Side-chain recognition between a minibinder and the CRISPR-associated protein Cas2

The target, bacterial Cas2: MAIYLITYDLSSEDKDYTSLYSAIENLGNAKRILKSVWLVKVKNLKANDISQSLRSVMDERDLLYVVKNDDLDRQGWMHSSNWQWLKDNTTQL

The starting binder, 72 residues long: NNHSQNDENGFYTEDEQDYRRHMAALMNLIRIYMKKVQDADSEEEGRRLMAEFQAAVREEKAAYAARMRARQ

Computed backbone of the complex, before any changes:
């Protein structure tokens, strides 16, 4: 199991991106932590697999970045439910 | 009330309906293959399933393009 950070920059304000959000949720246990940022806990998937899967339902002009994000050296200012998801889904220090 | 247009098309153009079907097909491929990859017993099996997924996506995109061409 590994955790990946997914972030995107979508080219259209008026487009329905429900397919993208559903695609992210189908990768594994997913949490949308910021407006354009998700964390996903996956099995047997690497960053390239995630990128290829999501890009299949994205426009060519939409931007995407995927990085493995398992490190416990993390900090920020987020809703508490996001910190709880991280606590529940990462290895203990 | 019952005079509203509630037919199978939902007031979408033929092109919009084809696009929606195309996106649904791609989403179904994602749903099926991401589960198969998660359930795979080895990294090799996962790699093979991902290659199969990509081939299926290419096939669907080609089929959609052919349908749009045939409509001209």
């Amino acid at each position: 199991m590994a955790i990946y950070l997914i972030t995107y920059d979508l080219s259209s304000e008026d487009k329905d991106y429900t397919s993208l959000y559903s695609a992210i949720e189908n990768l594994g246990n997913a949490k949308r932590i910021l407006k354009s940022v998700w964390l996903v806990k996956v099995k047997n998937l690497k960053a390239n697999d995630i990128s290829q899967s999501l890009r299949s339902v994205m426009d060519e002009r939409d931007l995407l970045y995927v990085v493995k994000n398992d490190d416990l050296d993390r900090q920020g200012w987020m809703h508490s439910s996001n910190w709880q998801w991280l606590k529940d889904n990462t290895t203990q220090l | 009330n019952n005079h509203s247009q509630n037919d199978e098309n939902g007031f979408y153009t033929e092109d919009e309906q084809d696009y929606r079907r195309h996106m649904a097909a791609l989403m179904n491929l994602i749903r099926i293959y991401m589960k198969k990859v998660q359930d795979a017993d080895s990294e090799e099996e996962g790699r093979r399933l991902m290659a199969e997924f990509q081939a299926a996506v290419r096939e669907e995109k080609a089929a959609y393009a052919a349908r749009m061409r045939a409509r001209q």

The site on Cas2 comprised two helical stretches, Ser19 to Leu27 and Asp49 to Val57, and neighbouring loops, including the one bearing Asn44 and Leu45. The binder's first helix laid Met23, Leu26, Met27, Ile30 and Met34 across a surface that included the target's Ala23, Leu27, Leu45 and Val57, and its Val37 met the loop. Its second helix presented Arg47, Met50, Phe53, Gln54 and Lys61 to more polar ground.

All structures and effects on binding described here were computed, and none was measured. Each mutant was made from the best design so far, called the reference, and compared with it. Substitutions always refer to the binder.

The predicted effect of Q38L/K61R was negative. In the first helix, Gln38 had hydrogen-bonded to the target backbone at Asn26 and Leu27, and in the second, Lys61 had rested on the target's Ser56. A leucine side chain cannot form such bonds, which may have contributed, but the mutant could not be placed reliably on Cas2 and the substitutions were not separated.

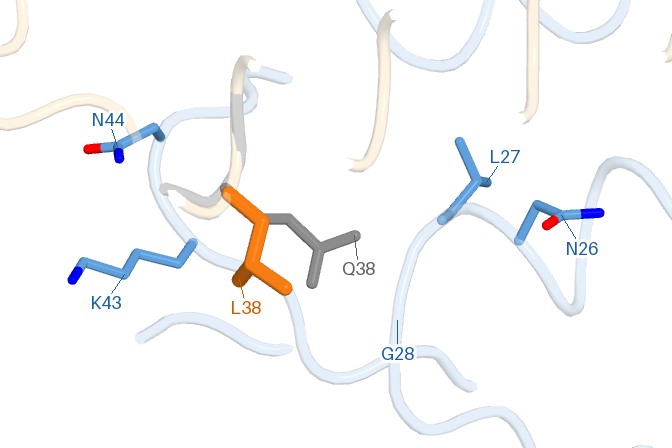
Q38L near the target's Asn26, Leu27 and Gly28, with the old side chain gray, the new one orange and target residues blue. In every panel, a dashed line is a polar contact in that particular model; the text goes by what most predictions agree on, which may be fewer bonds.

Q38W/M50K was predicted to be neutral, and the reference stayed. Trp38 gave up the glutamine's backbone bonds and lay against the target's Met1, Gly28, Val42 and Lys43. Lys50 kept the methionine's contact with the target's Asp49, adding a salt bridge to it and a hydrogen bond to the Asn44 backbone. Gains and losses may have cancelled; evidently new contacts did not guarantee a better prediction.

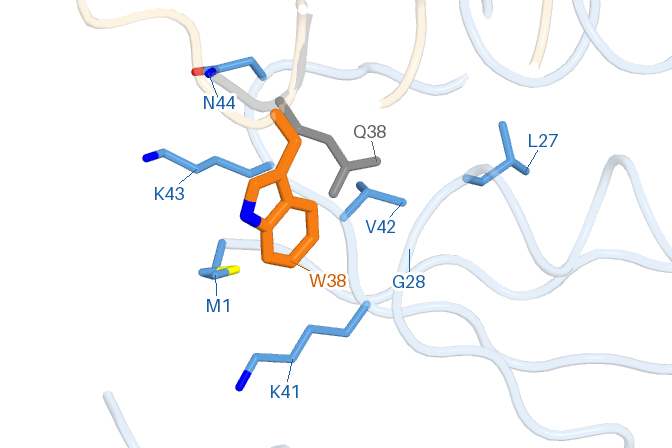
Q38W with the target's Met1, Gly28, Val42 and Lys43.

F53M/Q54Y was expected to hurt. On the second helix, Phe53 had covered the target's Ser53, and Gln54 had touched and hydrogen-bonded to its Gln52. The mutant replaced a flat ring with a flexible chain and an amide with a bulky ring. Either could have spoiled the fit, but no dependable model of the complex emerged.

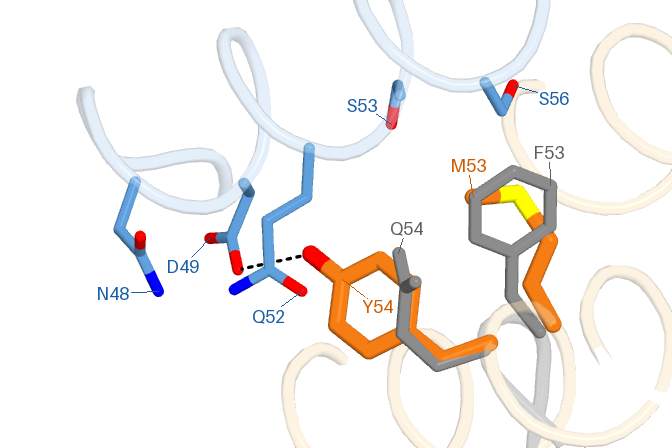
F53M and Q54Y facing the target's Gln52, Ser53 and Ser56.

For Q38D/V57E, the predicted effect was negative, and the binding mode became uncertain. Aspartate is shorter than Gln38 and cannot donate hydrogen bonds to backbone carbonyls. The binder's Val57 had only grazed the target's Ser56, so a glutamate there may have put charge in a sheltered spot with no partner.

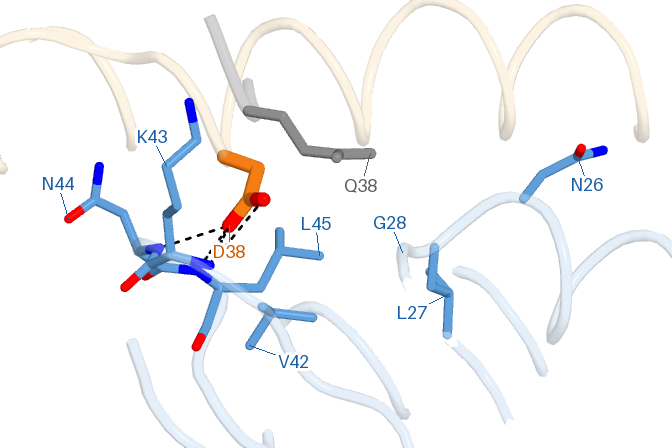
Q38D beside the target's Asn26, Leu27 and Lys43.

Y19A/M50K was expected to hurt greatly, and gave no trustworthy complex. Met50 had lain against the target's Asp49, but lysine had been tolerated there alongside Trp38, so suspicion fell on the loss of Tyr19. That first-helix residue had no persistent contact with Cas2, and the contacts did not explain the result. Its ring may have supported the binder's own fold.

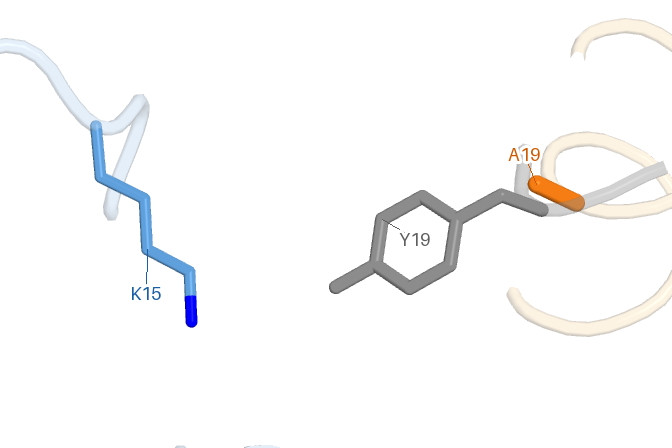
Y19A near the target's Lys15, with the mutant laid onto the reference pose.

Y19F/M23V had a negative predicted effect. Phe19, like the tyrosine, made no lasting contact with Cas2. The binder's Met23 had reached the target's Val57, whereas Val23 merely brushed its Ser19. A short, branched side chain probably could not span the gap, although the missing tyrosine hydroxyl might also have mattered.

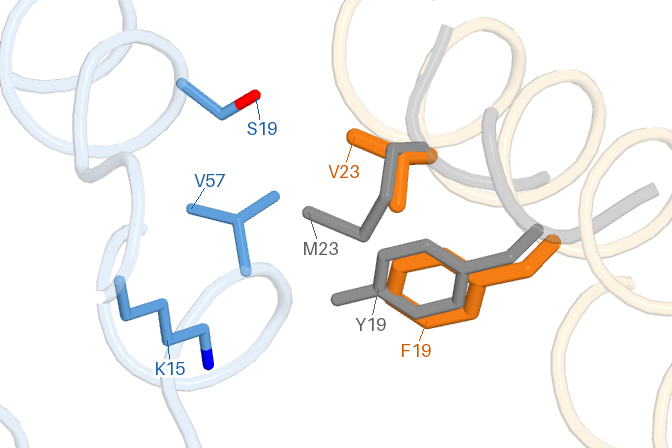
Y19F and M23V with the target's Lys15, Ser19 and Val57.

The aromatic pair M34F/Q38Y was also expected to hurt. Met34 had fitted among the target's Leu27, Leu45 and Ser53, where a rigid ring may be harder to accommodate, and Tyr38 displaced the amide that had bonded to the target backbone. Since tryptophan had been tolerated at 38, crowding at 34 seemed the likelier cause, but the mutant's placement was too uncertain to tell.

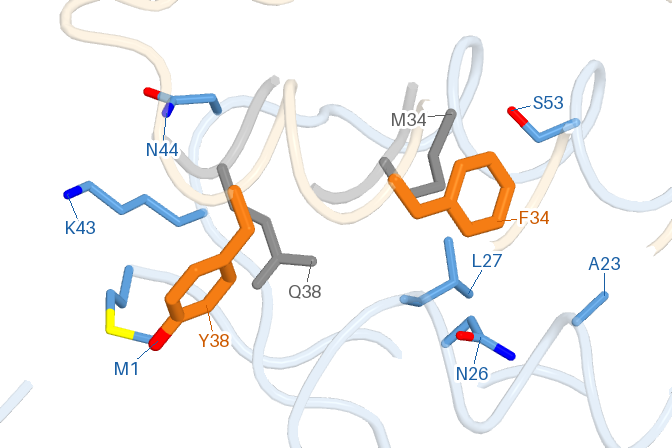
M34F and Q38Y near the target's Asn26, Leu27, Asn44 and Ser53.

R47H/M50K had a strongly negative predicted effect, with no convincing bound structure. Arg47, on the second helix, had linked two parts of the target through a hydrogen bond to the Asn44 backbone and a salt bridge with Asp49. Histidine is shorter and mostly uncharged, and probably could not do both jobs. Lysine in place of Met50, next to the same aspartate, did not rescue the mutant.

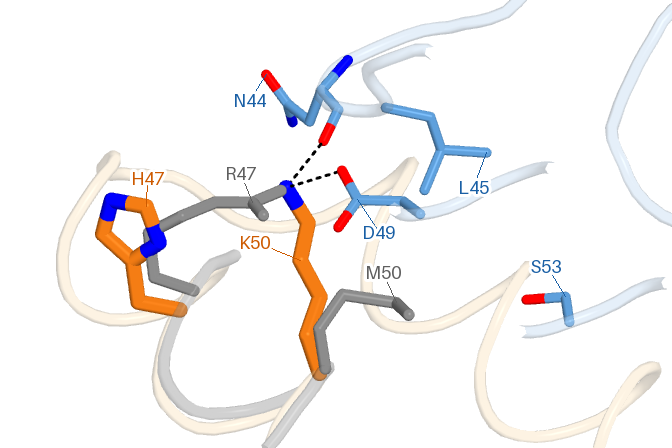
R47H and M50K opposite the target's Asn44, Leu45 and Asp49.

The prediction for L26V/M27S was negative. Val26 kept the leucine's contact with the target's Val57 and also met Ser56. Met27 had covered the target's Ser19, Ser22 and Ala23, but Ser27 hardly reached the serines. Elsewhere, the binder's Gln38 lost its backbone bonds, while its Arg20 gained a salt bridge with the target's Asp16. Thinner packing may have shifted the helix at a cost that the ion pair did not repay.

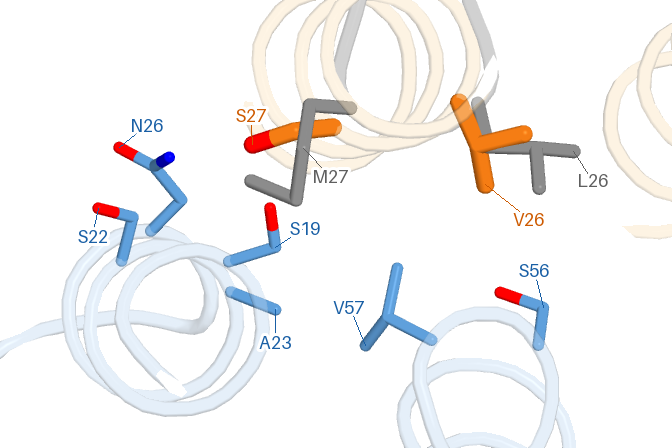
L26V and M27S with the target's Ser19, Ser22, Ala23 and Val57.

M23Y/I30Y was expected to hurt severely. Both original residues had leaned on the target's Val57, and Ile30 on its Ala23 as well. Large rings with polar tips may have held the first helix away from this nonpolar patch, though no reliable complex was obtained to show a clash.

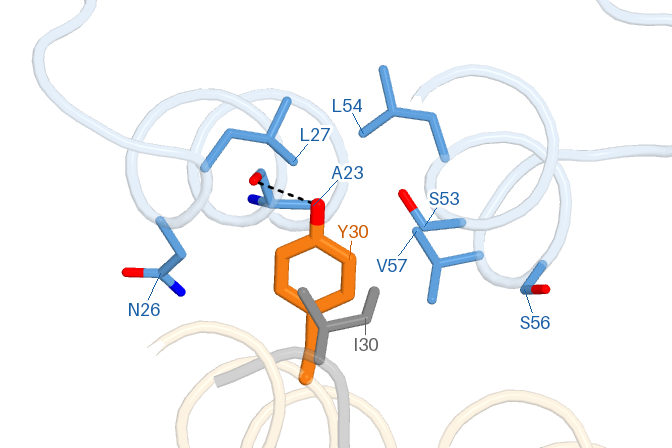
I30Y among the target's Ala23, Leu27, Ser53 and Val57.

With M27R/E43L, the predicted effect was negative and the binder's position unresolved. Arginine brought a charge to the uncharged Ser19, Ser22 and Ala23 surface that Met27 had covered. Leucine removed the charge through which Glu43, on the second helix, had paired with the target's Lys46. Either substitution could have been responsible.

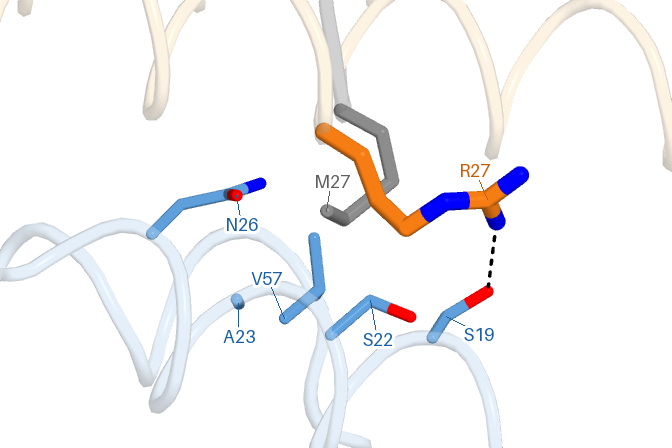
M27R over the target's Ser19, Ser22 and Ala23.

A large negative effect was predicted for V37S/Q54N, which had no well-defined binding mode. Val37 had packed against the target's Asn44 and Leu45 and made a backbone hydrogen bond to Asn44. Serine could in principle keep that bond but offered little nonpolar surface, while asparagine at 54 may have been too short to reach the target's Gln52.

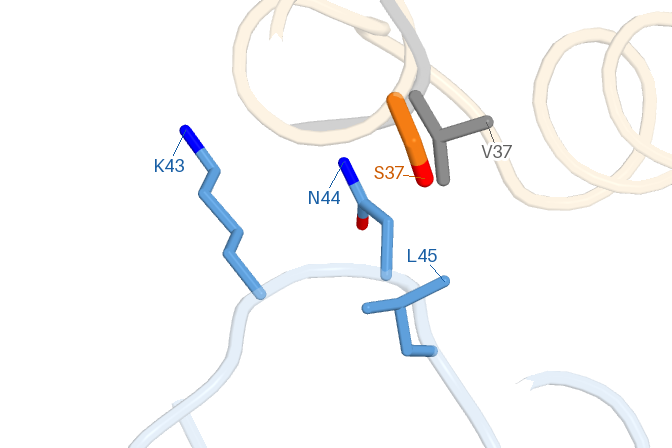
V37S at the target's Lys43, Asn44 and Leu45, with the mutant laid onto the reference pose.

V37I/G46A was expected to help, and became the reference. Ile37 preserved the valine's backbone bond and its packing on the target's Asn44 and Leu45. On the second helix, Ala46 touched Asn44, where glycine had made no steady contact. The binder's Met34 also reached the target's Asn26, while Gln38 lost its bond to Leu27. The added carbons plausibly tightened the fit around the loop, and alanine favors a helix more than glycine does, but neither substitution was tested alone.

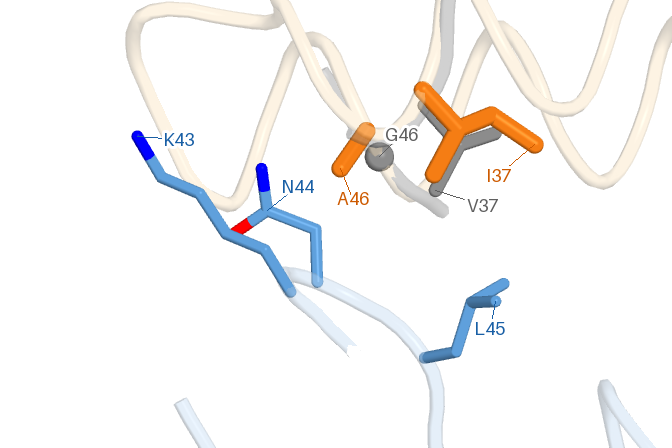
V37I and G46A around the target's Asn44 and Leu45.

The predicted effect of Q38R/Q54M was positive, and both substitutions were carried forward. Arg38 kept the hydrogen bond to the target's Asn26 backbone. Met54 packed against the target's Gln52 instead of hydrogen-bonding to it, and the binder's Lys61 gained a bond to the Ser56 backbone. An exposed hydrogen bond competes with water, so trading one for packing may have been worthwhile, though the benefit belonged to the pair.

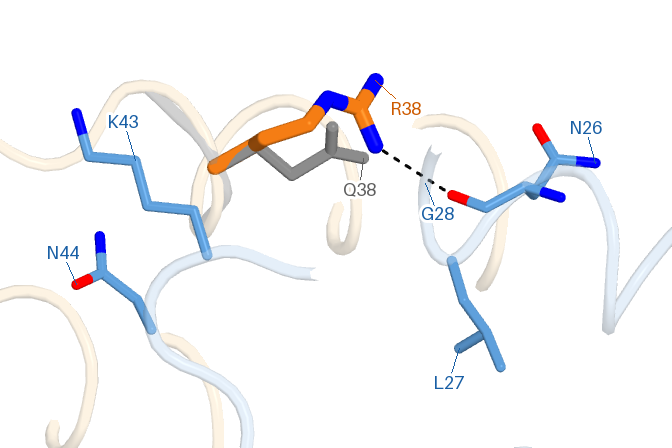
Q38R beside the target's Asn26, Leu27 and Gly28.

N6Y/M27V was expected to help and became the next reference. Position 6, in the binder's N-terminal loop, had no regular contact with Cas2 before or after. Val27 kept only the Ser19 contact of the methionine. Around it, the binder's Arg20 paired with the target's Asp16, Met23 reached Ser19 and Arg31 met Asn26, while Ile30 left Val57 and Met34 left Asn26. A compact nonpolar residue may have let the helix settle differently, but a contribution from Tyr6 could not be excluded.

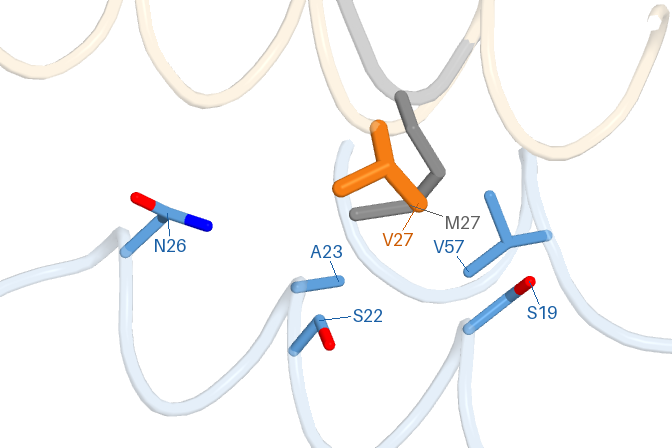
M27V facing the target's Ser19, Ser22 and Ala23.

M34D/M50L had a strongly negative predicted effect and could not be positioned with confidence. Met34 had lain on the target's Leu27 and Leu45, and burying a carboxylate against leucines would be costly. That was the most obvious explanation, although branched Leu50 may also have fitted the target's Asp49 less well than methionine had.

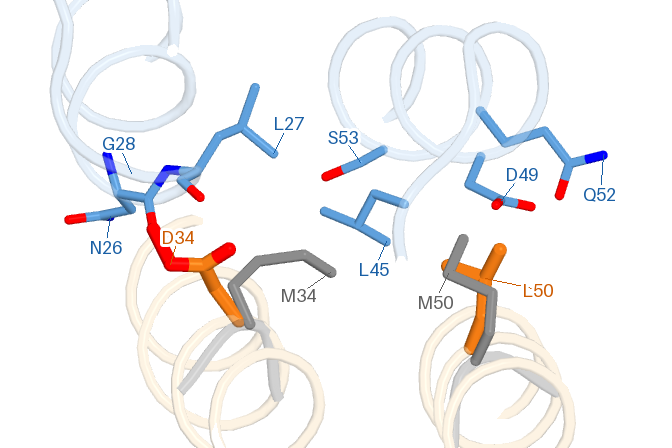
M34D and M50L with the target's Leu27, Leu45 and Asp49.

Y19W/I37L was expected to hurt. Tyr19 had grazed the target's Lys15 and Asp59, and Trp19 just as lightly touched Lys15 and Asp16. Leu37 retained the backbone bond to the target's Asn44 but lost the packing on Asn44 and Leu45. The binder's Arg38 and Ala40 gained backbone bonds to that loop, and Met34 regained Asn26, without offsetting the loss. Branching close to the backbone, shared by valine and isoleucine, appeared to suit position 37.

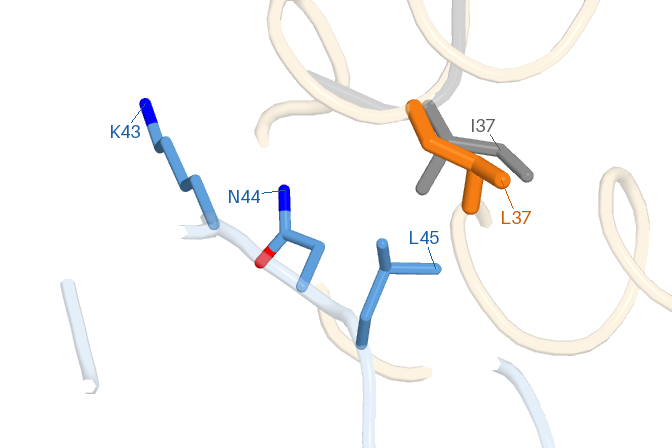
I37L next to the target's Lys43, Asn44 and Leu45.

For R20Q/V27E, the prediction was negative. Gln20 lost the salt bridge that arginine had made with the target's Asp16. Glu27 still touched the target's Ser19 and added a hydrogen bond to it; the binder's Met23 left that serine, while Ile30 and Met34 recovered Val57 and Asn26. The lost ion pair and the cost of stripping water from glutamate may have outweighed these gains.

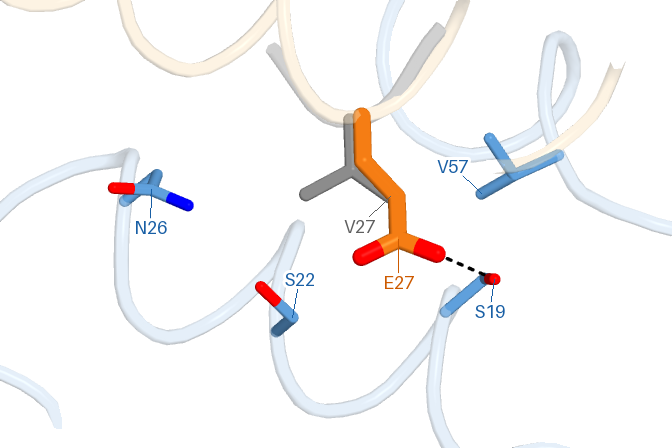
V27E near the target's Ser19, Ser22 and Asn26.

The predicted effect of R47M/M54R was negative. Met47 made no stable contact, forfeiting the arginine's bonds to the target's Asn44 and Asp49. Arg54 scarcely met the target's Gln52, on which methionine had packed, and Lys61 lost its bond to the Ser56 backbone. The result suggested that charge was useful where it had a partner, and that moving it along the helix was no substitute.

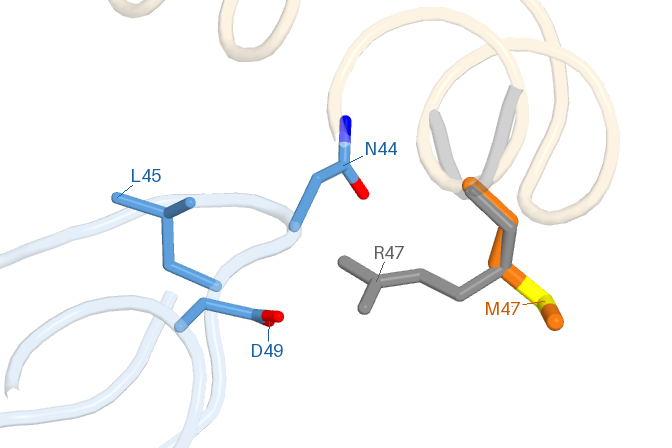
R47M opposite the target's Asn44, Leu45 and Asp49.

The best design overall was therefore N6Y/M27V/V37I/Q38R/G46A/Q54M. It was predicted to bind far better than the starting binder, with a confidently modelled interface.

Its sequence: NNHSQYDENGFYTEDEQDYRRHMAALVNLIRIYMKKIRDADSEEEARRLMAEFMAAVREEKAAYAARMRARQ

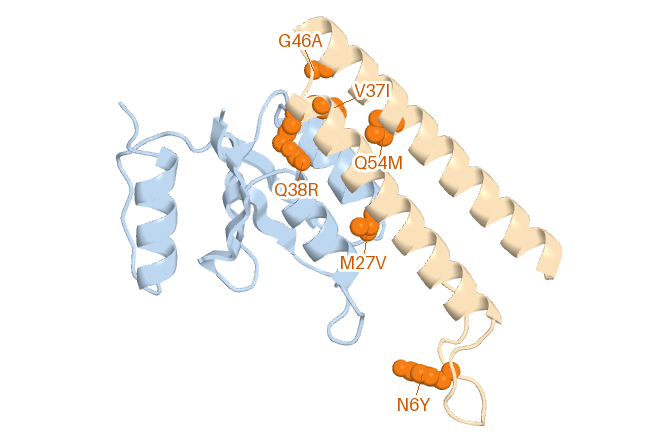
The final complex, with Cas2 pale blue, the binder pale orange and the side chains that differ from the start as orange spheres.

Because substitutions came in pairs, the preferences at single positions remained inferences. On the binder's first helix, the predictions favored an aliphatic face: Met23 and Leu26 on the target's Val57, compact Val27 on Ser19, Ile30 on Ala23 and flexible Met34 on Leu27 and Leu45. At the target's Asn44 loop, they favored Ile37 together with Ala46. On the second helix, the preferred design laid Met50, Phe53 and Met54 over the target's Asp49, Ser53 and Gln52, so even polar residues served as packing surfaces.

The predictions also favored long, positive side chains with defined partners: Arg47 for the target's Asp49 and Asn44 backbone, Arg20 for Asp16 and Lys61 for the Ser56 backbone. Position 38 accommodated glutamine, arginine or tryptophan. They argued against aromatic rings at 23, 30 and 34, charge at 27 or 34, serine at 27, serine or leucine at 37, and replacement of Arg47. Tyr19 seemed best retained despite its marginal contact, since every mutant that changed it was expected to hurt.